User: The target is the ribosomal processing cysteine protease Prp from Entomoplasmatales: MIKVKVKHESELIIQVEISGHAESGPYGQDLVCAAVSGITFGALNALDIHFSKDIDLEVLENKVIIKNKNLENQSLQTMLEMLKIQLSTIQSQYKQFIEIMEVY

The starting binder is a nanobody: QVQLVESGGGLVQPGGSLRLSCAASGFTSGPYEDTWVRQAPGKGPEWIATIITPIFIFYADSTKGRFTISRDNAKNTLYLQMTSLKPEDTALYYCAREPVLPRRGGGPVYRGPGTQVTVSS

Modelled complex:
Amino acid sequence: MIKVKVKHESELIIQVEISGHAESGPYGQDLVCAAVSGITFGALNALDIHFSKDIDLEVLENKVIIKNKNLENQSLQTMLEMLKIQLSTIQSQYKQFIEIMEVY
Amino acid sequence: QVQLVESGGGLVQPGGSLRLSCAASGFTSGPYEDTWVRQAPGKGPEWIATIITPIFIFYADSTKGRFTISRDNAKNTLYLQMTSLKPEDTALYYCAREPVLPRRGGGPVYRGPGTQVTVSS
């Protein structure tokens, strides 16, 4: 199961964490693994290109962490919100394979 | 200076097992996406398995359940554990590596020379 944690401060996204394990498999698991990995690394690359000074990106063995270092950057908030919405869209069809937890 | 070198191939009987290794050297510290590919004589390359990070692992349908990809980052080594080998698994097996964050226009794909696996009686 993939686990996504979205941390907030004053209703702004300050951190996104993706952890757990996804492995391609029969029906549904292949789709979730492909979709979540594409969304995650597409977002990491876009954030690295456009907001490198305002974020920290950590790709660890079992965790991907995106830390927001500039809460005043509205474009960065919009991109982090898009990442959250894309992952929620996958979760809506595949609730057994991905869990999203929001912390305020 | 970067190098990928495969080992562990050889001649094996049907139903047998082999563990392939891919030693990486000269690479900066990750993260990397690593892949096993095979190519049989007279055929195009066939993707076998990919590990992007330990979170995301993908297998081709033709070898799913028989082959397992893994990586030891401390040893800078990628593995392919093969079981229940069949004659149709006979091929040159090679590893490929690509940066996960190919900043400023994408990084090159690196490939090893391969190790031969022959499955026959």
């Amino acid at each position: 199961m993939i686990k996504v944690k979205v941390k907030h401060e004053s209703e702004l996204i300050i951190q996104v964490e993706i952890s757990g394990h996804a492995e391609s498999g029969p029906y549904g698991q292949d789709l979730v693994c492909a979709a979540v990995s594409g969304i995650t690394f597409g977002a990491l690359n876009a954030l690295d290109i456009h907001f490198s000074k305002d974020i920290d990106l950590e790709v660890l063995e079992n965790k991907v962490i995106i830390k927001n270092k500039n809460l005043e950057n509205q474009s960065l908030q919009t991109m982090l919100e898009m990442l959250k919405i894309q992952l929620s869209t996958i979760q809506s069809q595949y609730k057994q394979f991905i869990e999203i937890m929001e912390v305020y | 200076q970067v190098q990928l070198v495969e080992s562990g191939g050889g001649l094996v009987q049907p139903g047998g097992s082999l563990r392939l290794s891919c030693a990486a050297s000269g690479f900066t510290s990750g993260p990397y996406e690593d892949t096993w590919v095979r190519q049989a004589p007279g055929k195009g390359p066939e993707w076998i398995a990919t590990i992007i990070t330990p979170i995301f692992i993908f297998y081709a349908d033709s070898t799913k359940g028989r082959f397992t990809i893994s990586r030891d980052n401390a040893k800078n080594t990628l593995y392919l554990q093969m079981t229940s080998l069949k004659p149709e698994d006979t091929a040159l097996y090679y590893c490929a590596r690509e940066p996960v964050l190919p900043r400023r226009g994408g990084g090159p794909v690196y490939r090893g020379p391969g190790t031969q696996v022959t499955v026959s009686s």

How does it sit on the target?

Advisor: Mostly through CDR2. The binder's Phe56 nestles among target residues including Val36, Ser37 and Phe41, while its Ile55 and Ile57 form backbone hydrogen bonds with target Ala22. CDR1 touches target Val59, and CDR3 reaches target Phe41 and Leu44. Numbering is sequential along each chain, with no antibody scheme. All structures and binding effects here are computed, not measured.

User: The first round is I55G. What happens?

Advisor: Besides its backbone bond, binder Ile55 rests against target Asn62 and Lys63. Predicted affinity decreases sharply, and no reliable pose emerges. Glycine probably sacrifices packing and loosens the loop.

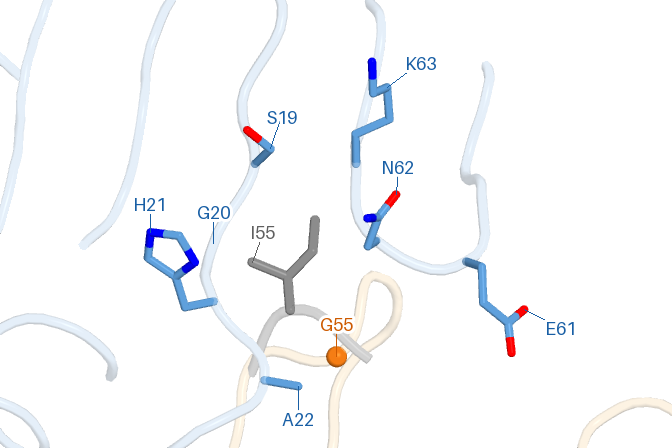
I55G, with the old side chain gray, the new residue orange, and target residues including Ala22, Asn62 and Lys63 blue. Here and below, any dashes link polar atoms that lie close in one sampled model; the text goes by what most predictions agree on, which may be fewer bonds.

User: What about F56V?

Advisor: Binder Phe56 touches target Ile2, Ala22, Cys33, Val36, Ser37 and Phe41. Computed binding goes far down, and the nanobody's placement becomes uncertain. Valine is likely too small to fill this mostly nonpolar pocket.

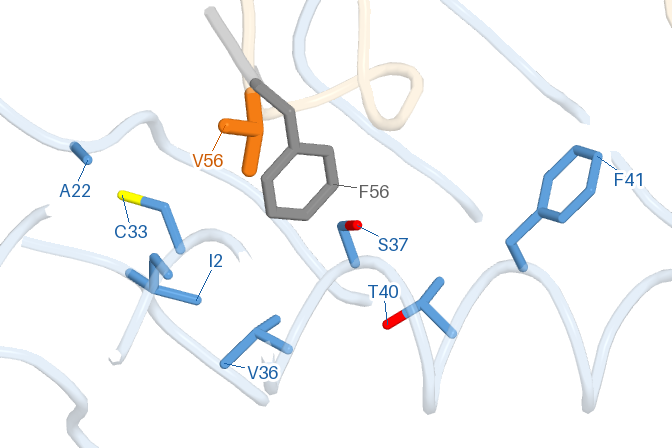
F56V among target Cys33, Val36, Ser37 and Phe41.

User: And P31L, in CDR1?

Advisor: Binder Pro31 lies against target Val59. Predicted affinity is about unchanged, so the starting design remains the incumbent, the best so far. Leucine also reaches target Phe41, but binder Phe56 loses target Ile2 and Ala22, so gains and losses may cancel.

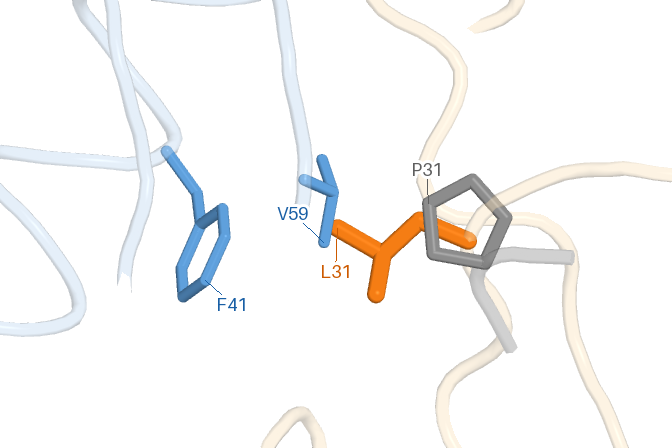
P31L beside target Phe41 and Val59.

User: How does I55S fare?

Advisor: Binder Ile55 meets target Ala22, Asn62 and Lys63. By the model, this variant is much less likely to bind. As with glycine, there is no dependable pose, suggesting that the position needs a sizeable hydrophobic side chain.

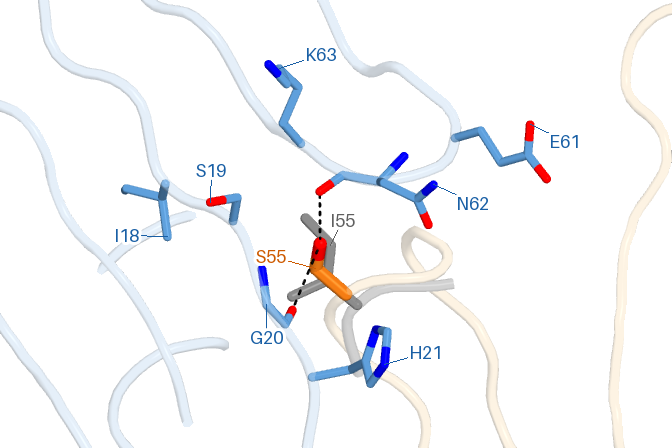
I55S near target Ser19, Asn62 and Lys63.

User: What does P54E do?

Advisor: Binder Pro54 has a backbone hydrogen bond to target His21 and touches target Glu61. Computed binding goes up, making this the incumbent. Glu54 adds a backbone-to-backbone bond with target Glu61, which also gains a salt bridge from binder Arg71 and a hydrogen bond from binder Asn73. Replacing proline frees a backbone NH, and the new bonds plausibly outweigh having two negative charges close together.

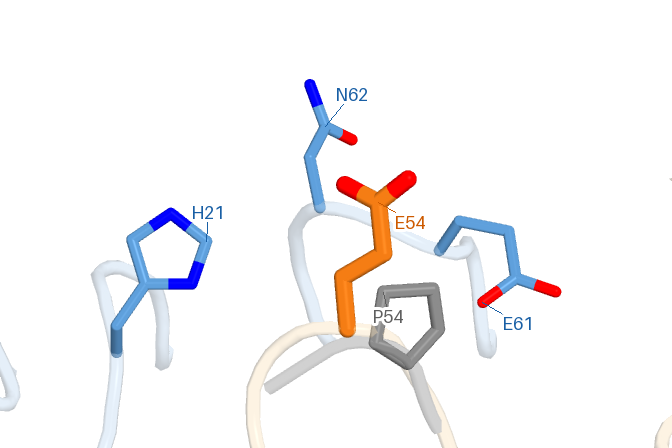
P54E with target His21, Glu61 and Asn62.

User: And P102V, in CDR3?

Advisor: Binder Pro102 only grazes target Asn45. Predicted affinity increases, and the mutation is kept. Val102 sits against Asn45 and hydrogen-bonds to it through the backbone, while binder Arg103 gains a salt bridge to target Asp48. Again, proline may have blocked a useful backbone interaction.

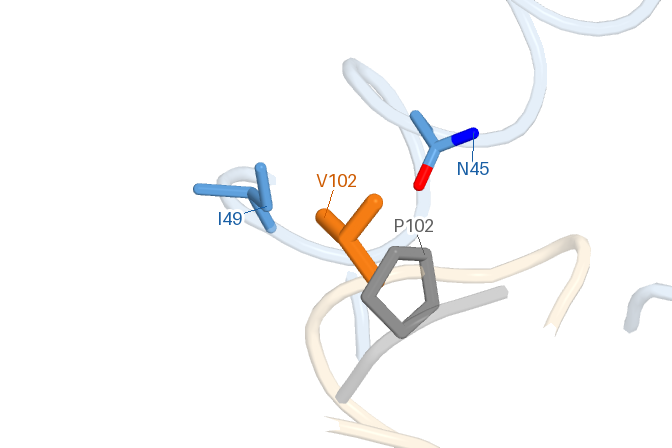
P102V beside target Asn45 and Ile49.

User: What comes of I55M+R103T?

Advisor: Binder Ile55 now contacts target Ser19, Ala22, Asn62 and Lys63; binder Arg103 bonds to target Asp48 and touches Ile49 beside it. Computed binding holds roughly level, so neither mutation is kept. Met55 adds target Ile18 and Gly20 and moves its backbone bond from Ala22 to Glu61, whereas Thr103 loses the salt bridge. One change may offset the other.

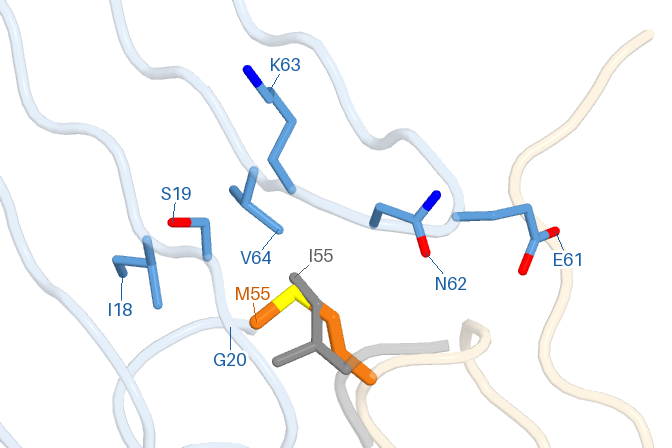
I55M among target Ile18, Gly20, Glu61 and Lys63.

User: How about P31N?

Advisor: Binder Pro31 still leans on target Val59. Predicted affinity decreases, and the incumbent stands. Asparagine keeps that contact and adds a hydrogen bond to the Val59 backbone, so the contacts do not explain the decline.

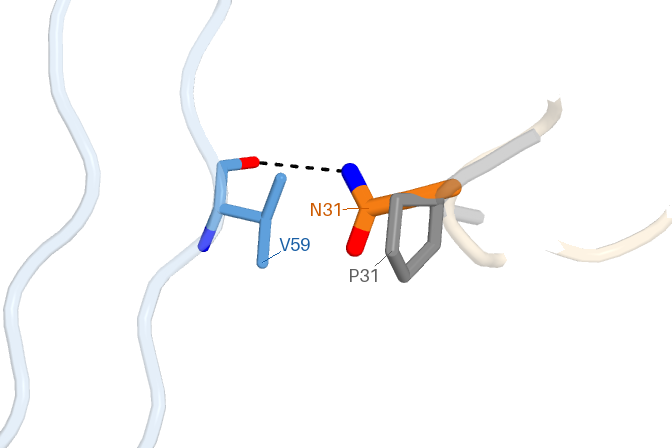
P31N next to target Val59.

User: What happens with L101D?

Advisor: Binder Leu101 lies across target Leu44 and Asn45. Computed binding goes down steeply. Aspartate makes no lasting contact, and binder Val100 and Arg103 lose their hydrogen bonds to target Asn45 and Asp48. Leucine probably anchors CDR3, a job ill suited to a short, charged side chain near the acidic Asp48.

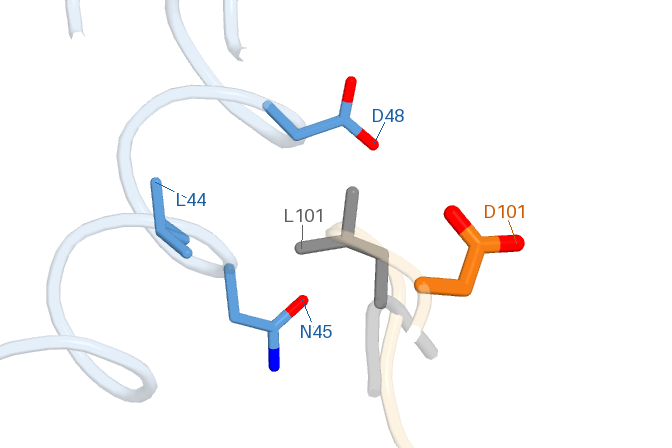
L101D facing target Leu44, Asn45 and Asp48.

User: And F56Q?

Advisor: Binder Phe56 is surrounded by target Ala22, Cys33, Val36, Ser37 and Phe41. The model makes this design far less likely to bind and cannot place it reliably. Glutamine is longer than valine, but its polar amide presumably cannot replace a broad hydrophobic ring.

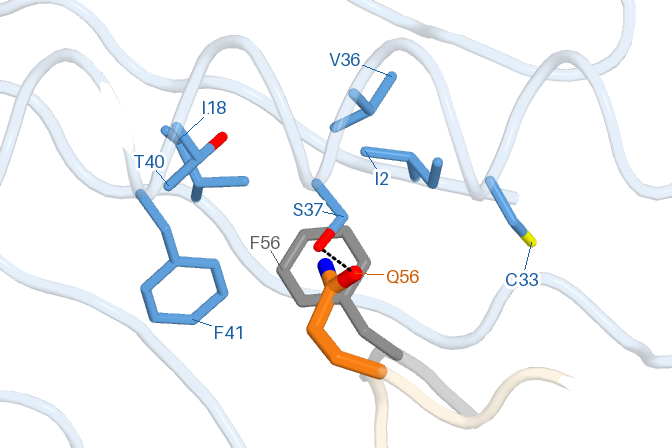
F56Q among target Cys33, Val36, Ser37 and Phe41.

User: What does P31N+I55M give?

Advisor: Binder Pro31 touches target Val59, and binder Ile55 meets target Ser19, Ala22, Asn62 and Lys63. Predicted affinity increases, and both mutations enter the incumbent. Asn31 bonds to the Val59 backbone, while Met55 extends to target Ile18 and Gly20 and pairs with the target's Glu61 backbone. Since P31N alone was unfavorable, methionine makes the difference in this pairing, perhaps because its long, flexible chain reaches farther.

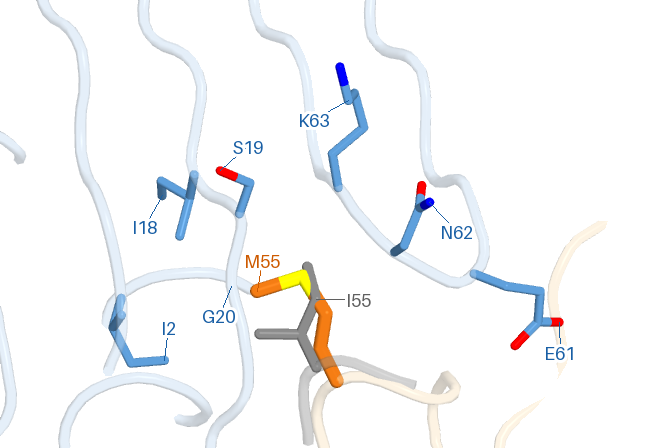
I55M with target Ile18, Ser19, Gly20 and Glu61.

User: How does V100K turn out?

Advisor: Binder Val100 contacts target Phe41, and its backbone bonds to target Asn45. There is a large decrease in predicted affinity. Lysine still touches Phe41, but the hydrogen bond disappears, as does binder Asn31's bond to target Val59. A long, charged side chain may fit poorly here and displace both loops.

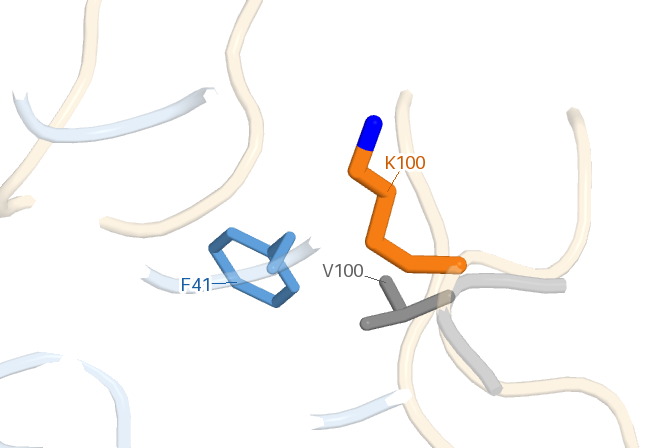
V100K beside target Phe41.

User: And F58L+R103H?

Advisor: Binder Phe58 covers target Cys33, Ala34 and Ser37; binder Arg103 bonds to the target's Asp48 backbone and touches its Ile49. Computed binding goes down. Leu58 loses Ser37, and His103 merely brushes its partners. Shorter reach could matter at either position, but this round cannot separate them.

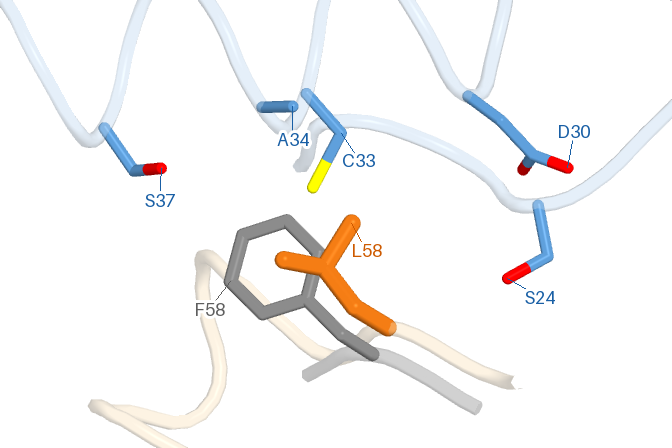
F58L near target Cys33, Ala34 and Ser37.

User: What about V102T?

Advisor: Binder Val102 both rests on target Asn45 and bonds to it through the backbone. The variant is less likely to bind, by the model. Threonine keeps the bond but loses the packing, and binder Arg104 loses a salt bridge to target Asp48. The two side chains are similar in shape, so nonpolar character seems to matter.

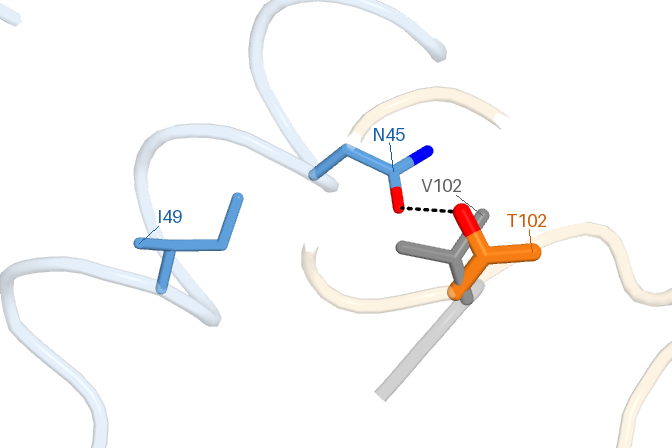
V102T with target Asn45 and Ile49.

User: What follows from N31I+M55I?

Advisor: Binder Asn31 bonds to target Val59, while binder Met55 spans target Ile18 to Gly20 and Glu61 to Lys63. Predicted affinity decreases. Ile31 loses the hydrogen bond, Ile55 returns to pairing with target Ala22, and binder Glu54 loses its bonds to Glu61. That CDR2 shift is a plausible cause, though neither mutation is isolated.

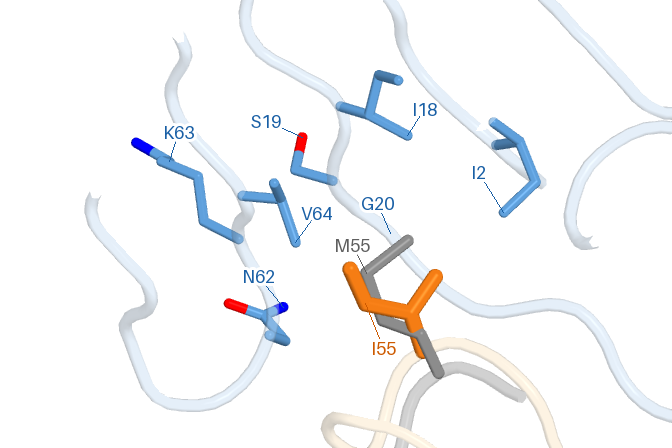
M55I among target Ile18, Gly20, Asn62 and Lys63.

User: And V102I?

Advisor: Binder Val102 has its packing and backbone bond at target Asn45. Computed binding stays about the same, and valine remains. Isoleucine preserves both interactions, consistent with a branched hydrophobic residue suiting this spot, although binder Arg103 loses touch with target Ile49.

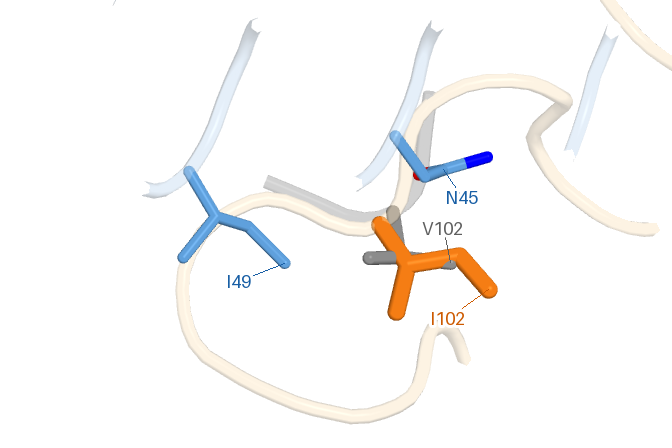
V102I beside target Asn45 and Ile49.

User: What does F56Y do?

Advisor: In the incumbent, binder Phe56 sits against target Val36, Ser37 and Phe41. Computed binding goes down, though less than in the valine and glutamine rounds. Tyrosine touches the same residues, so the contacts give no explanation; burying its hydroxyl may be costly.

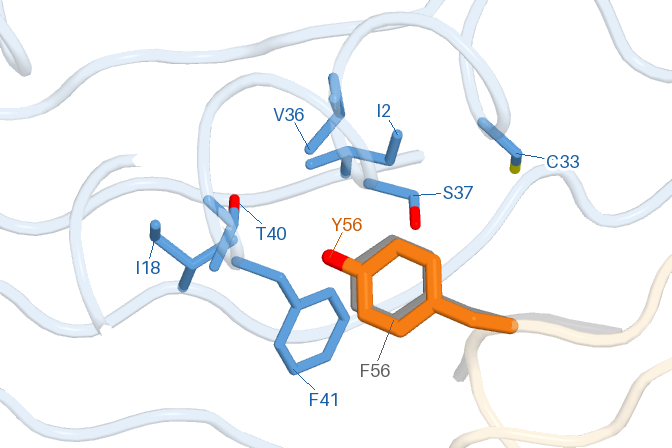
F56Y among target Val36, Ser37 and Phe41.

User: How about V102I+P108K?

Advisor: Binder Val102 engages target Asn45, while binder Pro108 has no stable target contact. Predicted affinity increases, and this becomes the incumbent. Ile102 also reaches target Ile49, and binder Leu101 and Arg103 settle against target Asp48 as binder Arg104 leaves it. V102I alone was neutral, so Lys108 matters in this combination. It has no stable target contact either, so its effect may be indirect, through loop shape or charge.

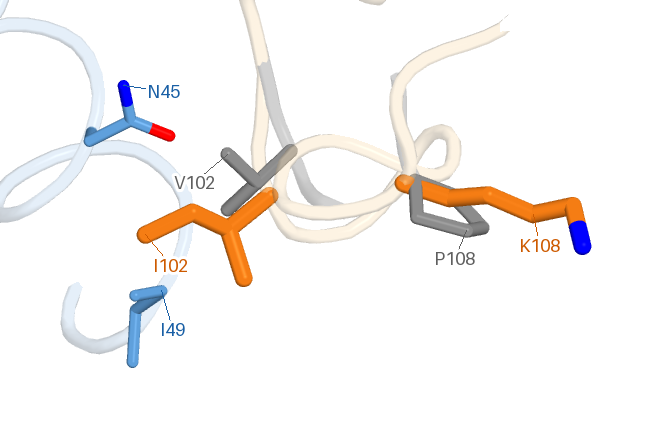
V102I+P108K with target Asn45 and Ile49.

User: And N31F+M55I?

Advisor: Binder Asn31 bonds to target Val59, and binder Met55 contacts target Ile18 to Gly20 and Glu61 to Lys63. By the model, the pair leaves the nanobody less likely to bind. Phe31 spreads over target Leu44, Leu57, Glu58, Val59 and Val64, but Ile55 has only a backbone bond to target Ala22, and binder Glu54 again loses its Glu61 bonds. Broader CDR1 packing apparently cannot compensate, though each mutation's share is unknown.

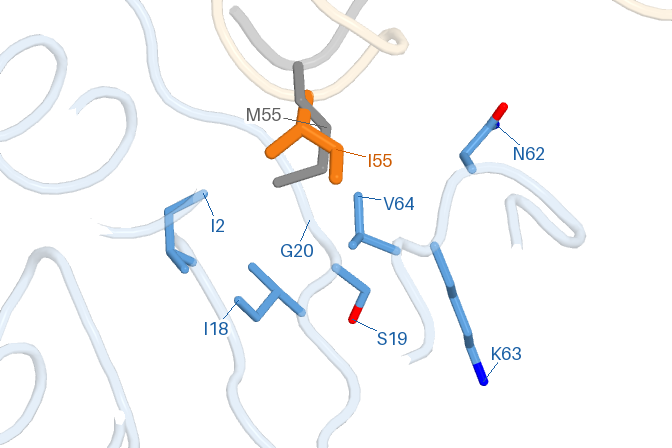
M55I near target Ile18, Ser19, Asn62 and Lys63.

User: Which design is best overall?

Advisor: The incumbent from the V102I+P108K round, which carries P31N+P54E+I55M+P102I+P108K relative to the start. Its predicted affinity is far higher than the starting design's, and its interface is modelled with confidence.

Its sequence is: QVQLVESGGGLVQPGGSLRLSCAASGFTSGNYEDTWVRQAPGKGPEWIATIITEMFIFYADSTKGRFTISRDNAKNTLYLQMTSLKPEDTALYYCAREPVLIRRGGGKVYRGPGTQVTVSS

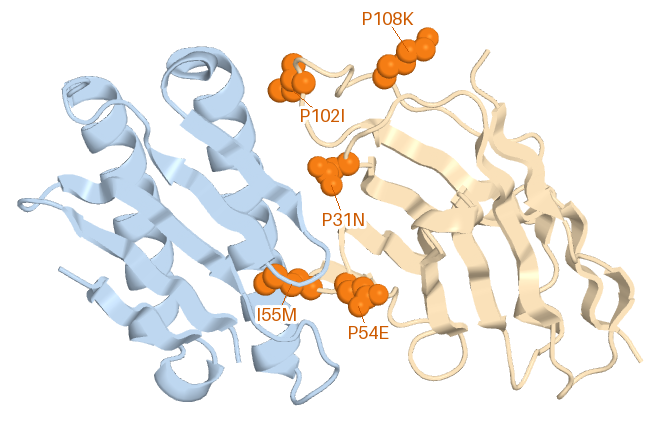
The final complex, with the target pale blue, the binder pale orange, and side chains that differ from the start as orange spheres.

User: So what does this target want from a binder?

Advisor: The predictions favor hydrophobic anchors supported by backbone hydrogen bonds. In CDR2, they favor Phe56 against target Val36, Ser37 and Phe41, and Met55 reaching target Ile18 and Gly20. Glutamate is preferred over proline at binder position 54, probably because its backbone can pair with target Glu61.

In CDR3, they favor nonpolar residues along the target's helix from Phe41 to Ile49: the binder's Val100, Leu101, and valine or isoleucine at 102, with Lys108 helping alongside isoleucine. Binder Phe58 and Arg103 look worth keeping, though they change only in paired mutations, and Asn31 shows no benefit alone.

The predictions disfavor tiny side chains at binder position 55, smaller or more polar ones at 56, lysine at 100, aspartate at 101, and proline or threonine at 102.